The binder covered a largely helical surface of a nucleotidyltransferase from Nitriliruptoria, where aliphatic and aromatic side chains lay among charged ones.

Target sequence: MPIPPFDENGNLPPGRHGASVDEVRDALVGRFPTSTTRAAIFRYWHDHRLALEELVDVHCQWLAGSFASDKTDPADADVVTVLDGPGYDQLPRHRQLIVKSLIAGHYTEDFWKCDAYPVLAYPEDRPGHSQFRIAVQRWEDYFGHDRDGNQCGFVEVDDA

Starting minibinder, 92 residues: EEDEEDREKKRKRAKRRRESFFRFFRHAIRDIKDDYDKEVIKEVAKELVKIYRKIIRKYEPDDPEEFEKYWKDFLKFYAEELDDDDDFFRRR

Structure prediction before any mutation:
């Protein structure tokens, strides 16, 4: 089952919930027919993903925050994008700078409706692997709890 | 009246988004201009405009041809400012 119903706290059940882009649309936009913000957030998030994929391979993304909750009108989505680390390292410098500017946290939010952050993924035999594992654990802990400290879930999207 | 009000809201939103991009663009280029040569800066600027223009065009303009001309003129202006030793991007 892709994205499950929200619990009594308005959260996804604990865990990382795998979903396709279409399943995100159905669950996080389609289930909110009165929302005035969710359709735009989805469209800009998806365009943002596609813009990044023109520059570097994207392994997956995590969607969290109020967009991944039962809130009717979230202002944005919290997004972590897991990029192919070796591919990023091989980009010409101007493309690396463009990727960084597209994933600048709160600064990215105004235009793209995404509070967007990067993680560079490296295989076990590469120098960046240990920092990659630490970043994954840190984001999983952060996205796995709401503001009150309750455990909650978030969405993992593997495709475009 | 309601159609006119809706069109005005769309124009204001599009203008705000273009202004948001211009402020972002100037700061992004200023942050790198002293660290990289002009060819890198020109490529970053050109590709940033291309990416953001594509998104803005997709959702907001009524006249795509006029929109494309507007952004082509922006890129030409930017290239001229970099080649003329103009202080356009200096901090204020």
């Amino acid at each position: 089952m892709p994205i499950p119903p929200f619990d009594e706290n308005g959260n996804l059940p604990p865990g990382r919930h795998g979903a396709s882009v279409d399943e995100v649309r159905d669950a996080l936009v389609g289930r909110f027919p009165t929302s005035t913000t969710r359709a735009a957030i989805f469209r800009y998030w998806h365009d943002h993903r596609l813009a990044l994929e023109e520059l570097v391979d994207v392994h997956c993304q995590w969607l969290a925050g109020s967009f991944a909750s039962d809130k009717t009108d979230p202002a944005d989505a919290d997004v972590v994008t897991v990029l192919d680390g070796p591919g990023y390292d091989q980009l010409p410098r101007h493309r690396q700078l463009i990727v960084k500017s597209l994933i600048a946290g709160h600064y990215t939010e105004d235009f793209w409706k995404c509070d967007a952050y990067p993680v560079l993924a490296y295989p076990e035999d590469r120098p960046g692997h240990s920092q990659f594992r630490i970043a994954v654990q840190r984001w999983e802990d952060y996205f796995g709890h709401d503001r009150d400290g309750n455990q909650c879930g978030f969405v993992e999207v593997d495709d475009a | 009246e309601e159609d006119e009000e809706d069109r005005e809201k769309k124009r204001k939103r599009a203008k705000r988004r273009r202004e948001s991009f211009f402020r972002f663009f100037r700061h992004a280029i200023r942050d790198i201009k002293d660290d990289y040569d002009k060819e890198v800066i020109k490529e970053v600027a050109k590709e940033l405009v291309k990416i953001y223009r594509k998104i803005i065009r997709k959702y907001e303009p009524d006249d795509p041809e006029e929109f494309e001309k507007y952004w082509k003129d922006f890129l030409k202006f930017y290239a001229e400012e970099l080649d003329d030793d103009d202080d356009f991007f200096r901090r204020r």

Binder helix 1 ran past target L97, S101, Y107 and D110, while helix 2 reached from target H94 across W112 and F111 to R43, Y44 and D47. Every structure and outcome here reflects a computed view of the interface, not a laboratory measurement. Each step was compared with the reference, meaning the best design up to that point.

## Step 1: V44->E and E47->K

For V44->E with E47->K, the model expected binding to fall sharply. On helix 2, V44 had rested against target H94 and L97, and E47 had formed a salt bridge with target R95. The variant could not be placed reliably, plausibly because a charge entered a nonpolar contact while an attraction became a repulsion. The starting design remained the reference.

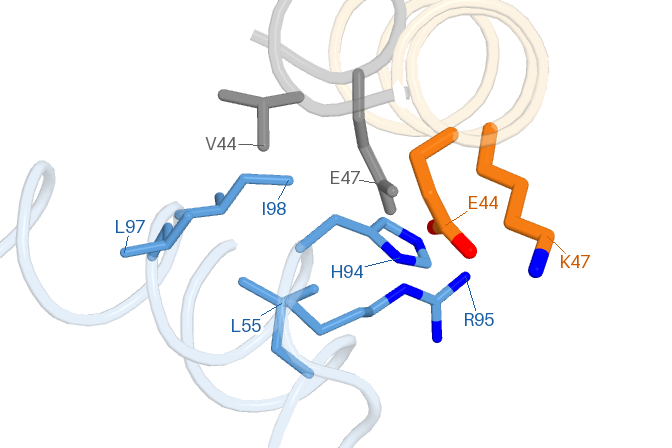
V44->E and E47->K laid onto the earlier pose, with old side chains gray, new ones orange, and target H94, R95, L97 and I98 blue. Dashes in these pictures mark polar contacts in a single prediction; the description keeps to bonds found in a majority of the models.

## Step 2: F24->N and L48->H

With F24->N and L48->H, the predicted grip on the target loosened greatly. F24, on helix 1, had covered target S101 and Y107, while L48, on helix 2, had grazed target I98 and S101. No credible pose emerged. The polar replacements may have weakened both the interface and the binder's own core.

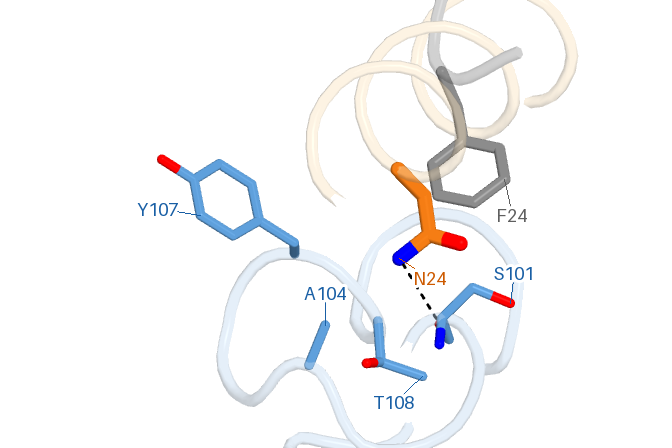
F24->N beside target S101, A104, Y107 and T108.

## Step 3: F24->W and I55->S

The variant carrying F24->W and I55->S had higher computed affinity than the reference. W24 gave up target Y107 but reached target L102, T108 and W112, and hydrogen-bonded to the backbone of target S101. S55 kept only target F111 from the isoleucine's broad footprint. The indole, with its larger face and hydrogen-bond donor, offered a plausible explanation, although neither replacement was tested alone. Both were carried forward.

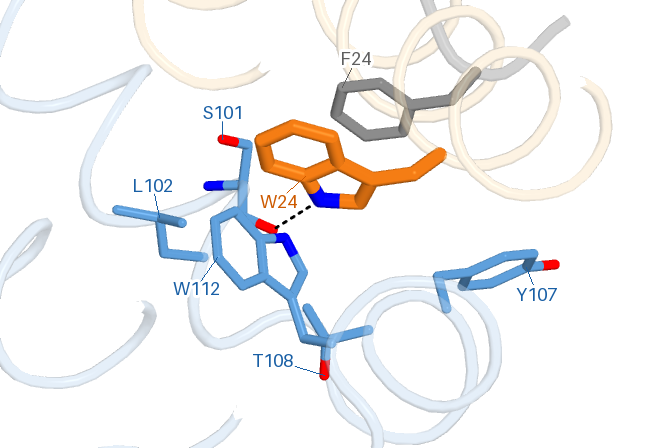
F24->W among target S101, L102, Y107, T108 and W112.

## Step 4: S55->V and Y59->D

Introducing S55->V and Y59->D left predicted binding about the same. V55 added packing against target D47 and W112. Further along helix 2, D59 lost the tyrosine's contacts with target D47 but formed a salt bridge with target R43 and a hydrogen bond to target Y44. Gains and losses apparently balanced, and the reference stood.

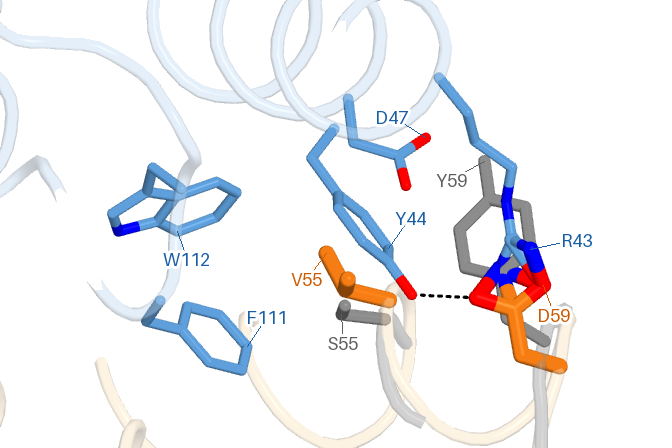
S55->V and Y59->D near target R43, Y44, D47, F111 and W112.

## Step 5: Y36->F and Y52->R

Due to Y36->F and Y52->R, the modelled interaction was severely undermined. Loop residue Y36 had lain against target R93 and L97, hydrogen-bonding to the arginine, and Y52 on helix 2 had contacted target F111. Losing a hydroxyl or trading a ring for a charge could each have hurt, but there was no dependable pose to inspect.

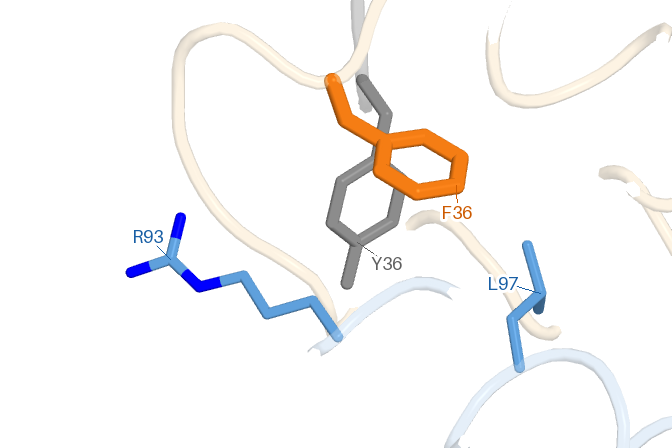
Y36->F beside target R93 and L97.

## Step 6: Y52->F and Y59->D

For Y52->F with Y59->D, the model expected binding to hold roughly level. F52 still met target F111, suggesting that the hydroxyl was dispensable. D59 again exchanged ring packing for a salt bridge with target R43. Neither replacement was kept.

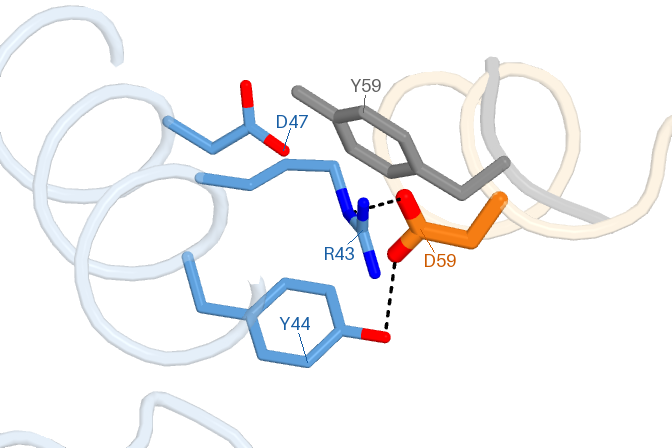
Y59->D beside target R43, Y44 and D47.

## Step 7: V40->F and E60->A

The modelled grip of the V40->F and E60->A variant loosened drastically. V40, on helix 2, had only brushed target H94 and L97, and loop residue E60 had made no consistent contact. The variant's placement was uncertain. A phenyl ring may have been too bulky at position 40, though an effect of A60 on the fold could not be excluded.

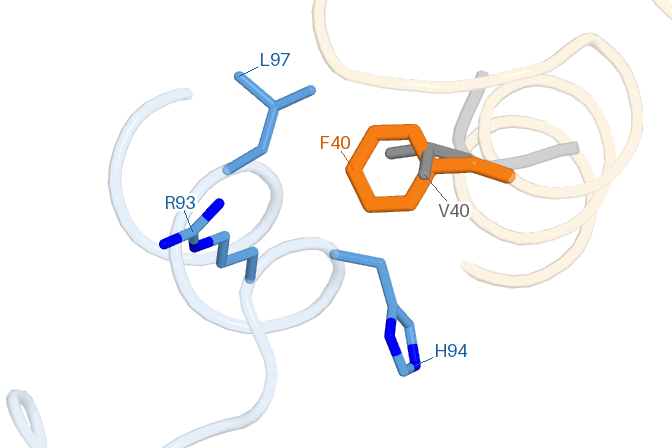
V40->F near target R93, H94 and L97.

## Step 8: Y52->M and Y59->F

With Y52->M and Y59->F on the binder, computed affinity dropped far below the reference. M52 lost steady contact with target F111. F59 preserved the tyrosine's packing but not its hydrogen bond to target D47. Since the D59 variants had tolerated losing that bond, the missing ring at position 52 was the likelier, though unproven, cause.

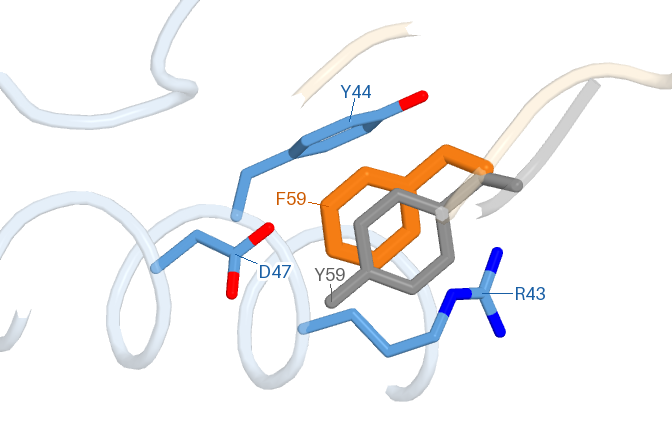
Y59->F beside target R43, Y44 and D47.

## Step 9: A28->K and V44->A

Introducing A28->K and V44->A lowered predicted binding. On helix 1, A28 had skimmed target S101, whereas K28 found no stable partner. The shorter A44 retained target H94 and L97 but no longer reached I98. Binder S20 and F21 also lost contact with target F111, so thinner packing in both areas may have contributed.

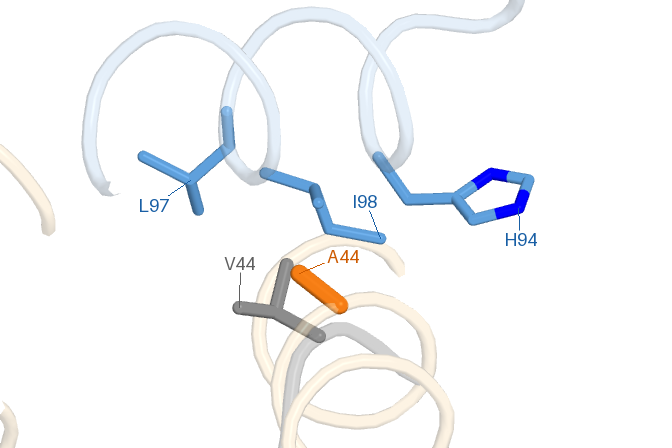
V44->A facing target H94, L97 and I98.

## Step 10: V40->K and S55->P

Due to V40->K and S55->P, the computed interaction was greatly weakened. K40 made only glancing contact with target H94, and position 55 moved from target F111 to Y44 and W112. The whole binder shifted, and its R17 lost hold of target Y44 and F111. Proline, lacking a backbone hydrogen-bond donor, may have distorted helix 2, but the lysine's share was unresolved.

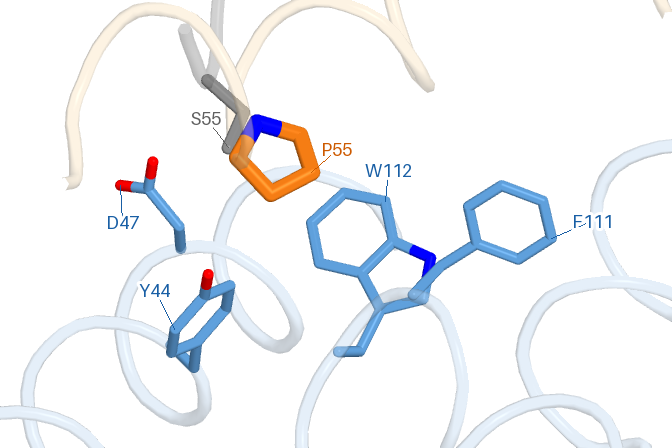
S55->P among target Y44, D47, F111 and W112.

## Step 11: S20->A and I56->M

For S20->A with I56->M, the model expected binding to rise. A20 sat against target D110 and F111, as serine had, while M56 lightly touched target F111, where isoleucine had made no lasting contact. These small differences did not clearly explain the gain. Alanine may have steadied helix 1, and methionine's reach may have helped. Both replacements entered the reference.

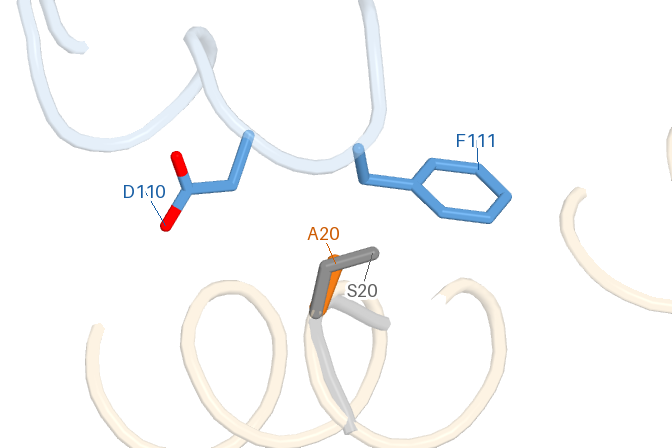
S20->A beside target D110 and F111.

## Step 12: F21->Y and L48->A

The predicted grip of the F21->Y and L48->A variant loosened sharply. Y21, on helix 1, still met target F111, and position 48 stayed marginal to the interface. Despite new contacts elsewhere, binder V44 lost target I98 and binder Y52 lost target F111. An added hydroxyl or a cavity left by leucine may have disturbed the packing between the binder's helices.

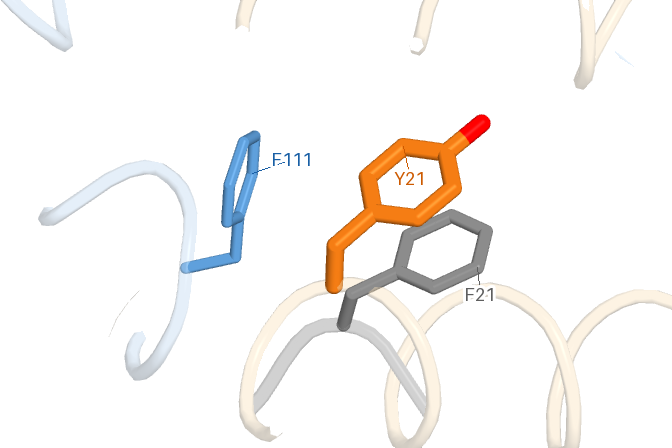
F21->Y beside target F111.

## Step 13: Y59->D and R90->L

The variant carrying Y59->D and R90->L roughly matched the reference in computed affinity. D59 once more traded the ring's contacts for a salt bridge with target R43, and binder R57 replaced K58 as the partner of target D47, at the price of approaching the like-charged R43. Binder loop position 90 had no steady target contact in either form. The changes seemed to cancel and were not kept.

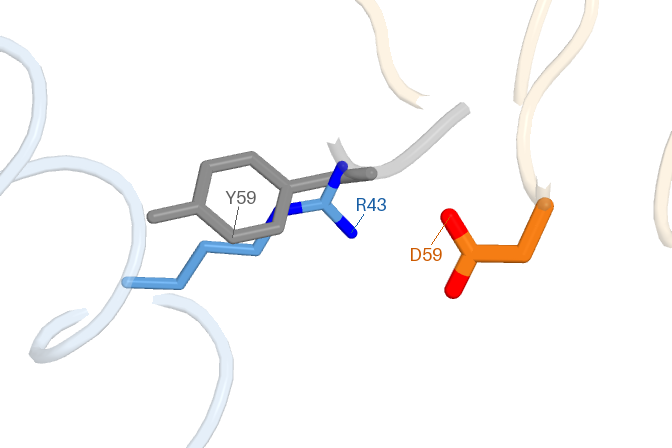
Y59->D near target R43, with the old binder laid onto the new pose.

## Step 14: R17->L and L48->M

Introducing R17->L and L48->M reduced modelled binding. On helix 1, L17 still met target Y44 but lost the arginine's packing against target F111 and its hydrogen bond to that residue's backbone, which a leucine side chain cannot make. M48 remained peripheral, although it too may have contributed.

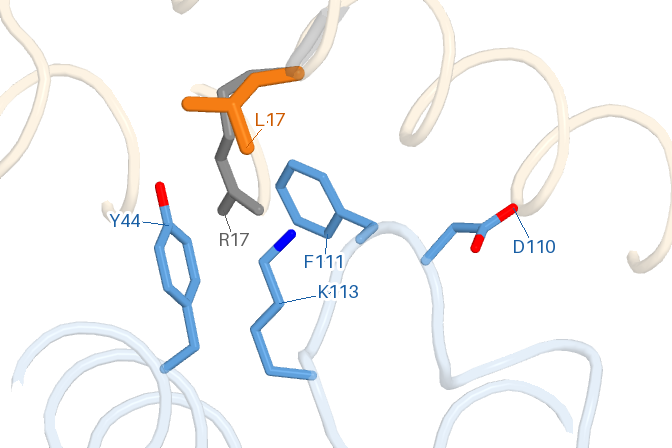
R17->L near target Y44, D110, F111 and K113.

## Step 15: V44->T and K58->N

Due to V44->T and K58->N, the predicted interaction was undermined. T44, similar to valine in shape but more polar, only skimmed target H94, L97 and I98. On the same helix, neutral N58 lost the lysine's salt bridge with target D47. Either loss could have explained the decline, and the reference was unchanged.

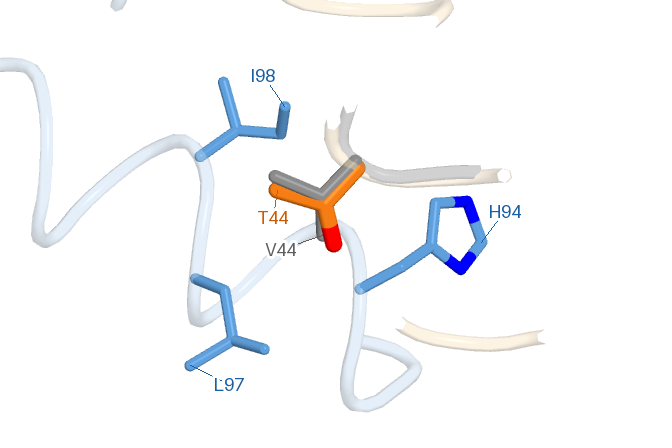
V44->T facing target H94, L97 and I98.

## The resulting design

The best design came from step 11 and carried S20->A, F24->W, I55->S and I56->M. It was predicted to bind far better than the start, with a confidently modelled interface.

Final sequence: EEDEEDREKKRKRAKRRREAFFRWFRHAIRDIKDDYDKEVIKEVAKELVKIYRKSMRKYEPDDPEEFEKYWKDFLKFYAEELDDDDDFFRRR

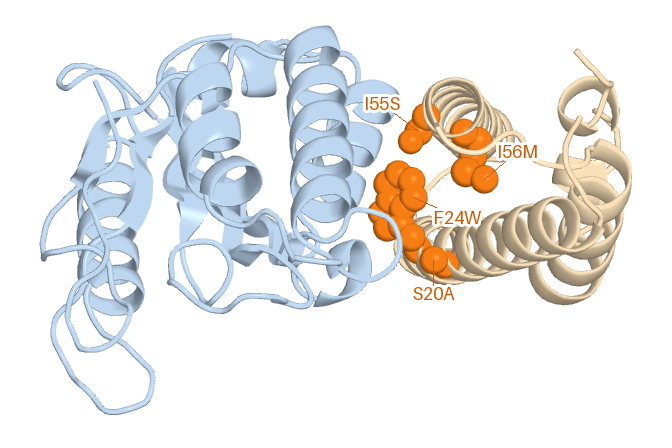
The final complex, with the target pale blue, the binder pale orange, and side chains that differ from the start as orange spheres.

Because replacements came in pairs, preferences at single positions remained inferences. On helix 1, the predictions favored tryptophan at 24 against target S101, L102 and W112, alanine at 20 beside target D110, and arginine at 17 reaching the backbone of target F111. Around that target phenylalanine, they favored binder F21, an aromatic ring at 52 and methionine at 56. Valine at 44 suited target H94, L97 and I98, with binder Y36 holding target R93 nearby. For target D47, the predictions favored a positive partner such as binder K58. Binder position 55 accepted serine or valine, and 59 accepted tyrosine or aspartate.

The predictions disfavored designs with charged, polar or smaller side chains at 44, large ones at 40, nonaromatic ones at 24 or 52, or proline at 55. Every design that replaced binder L48 also fared worse, despite that leucine's slight contact with the target.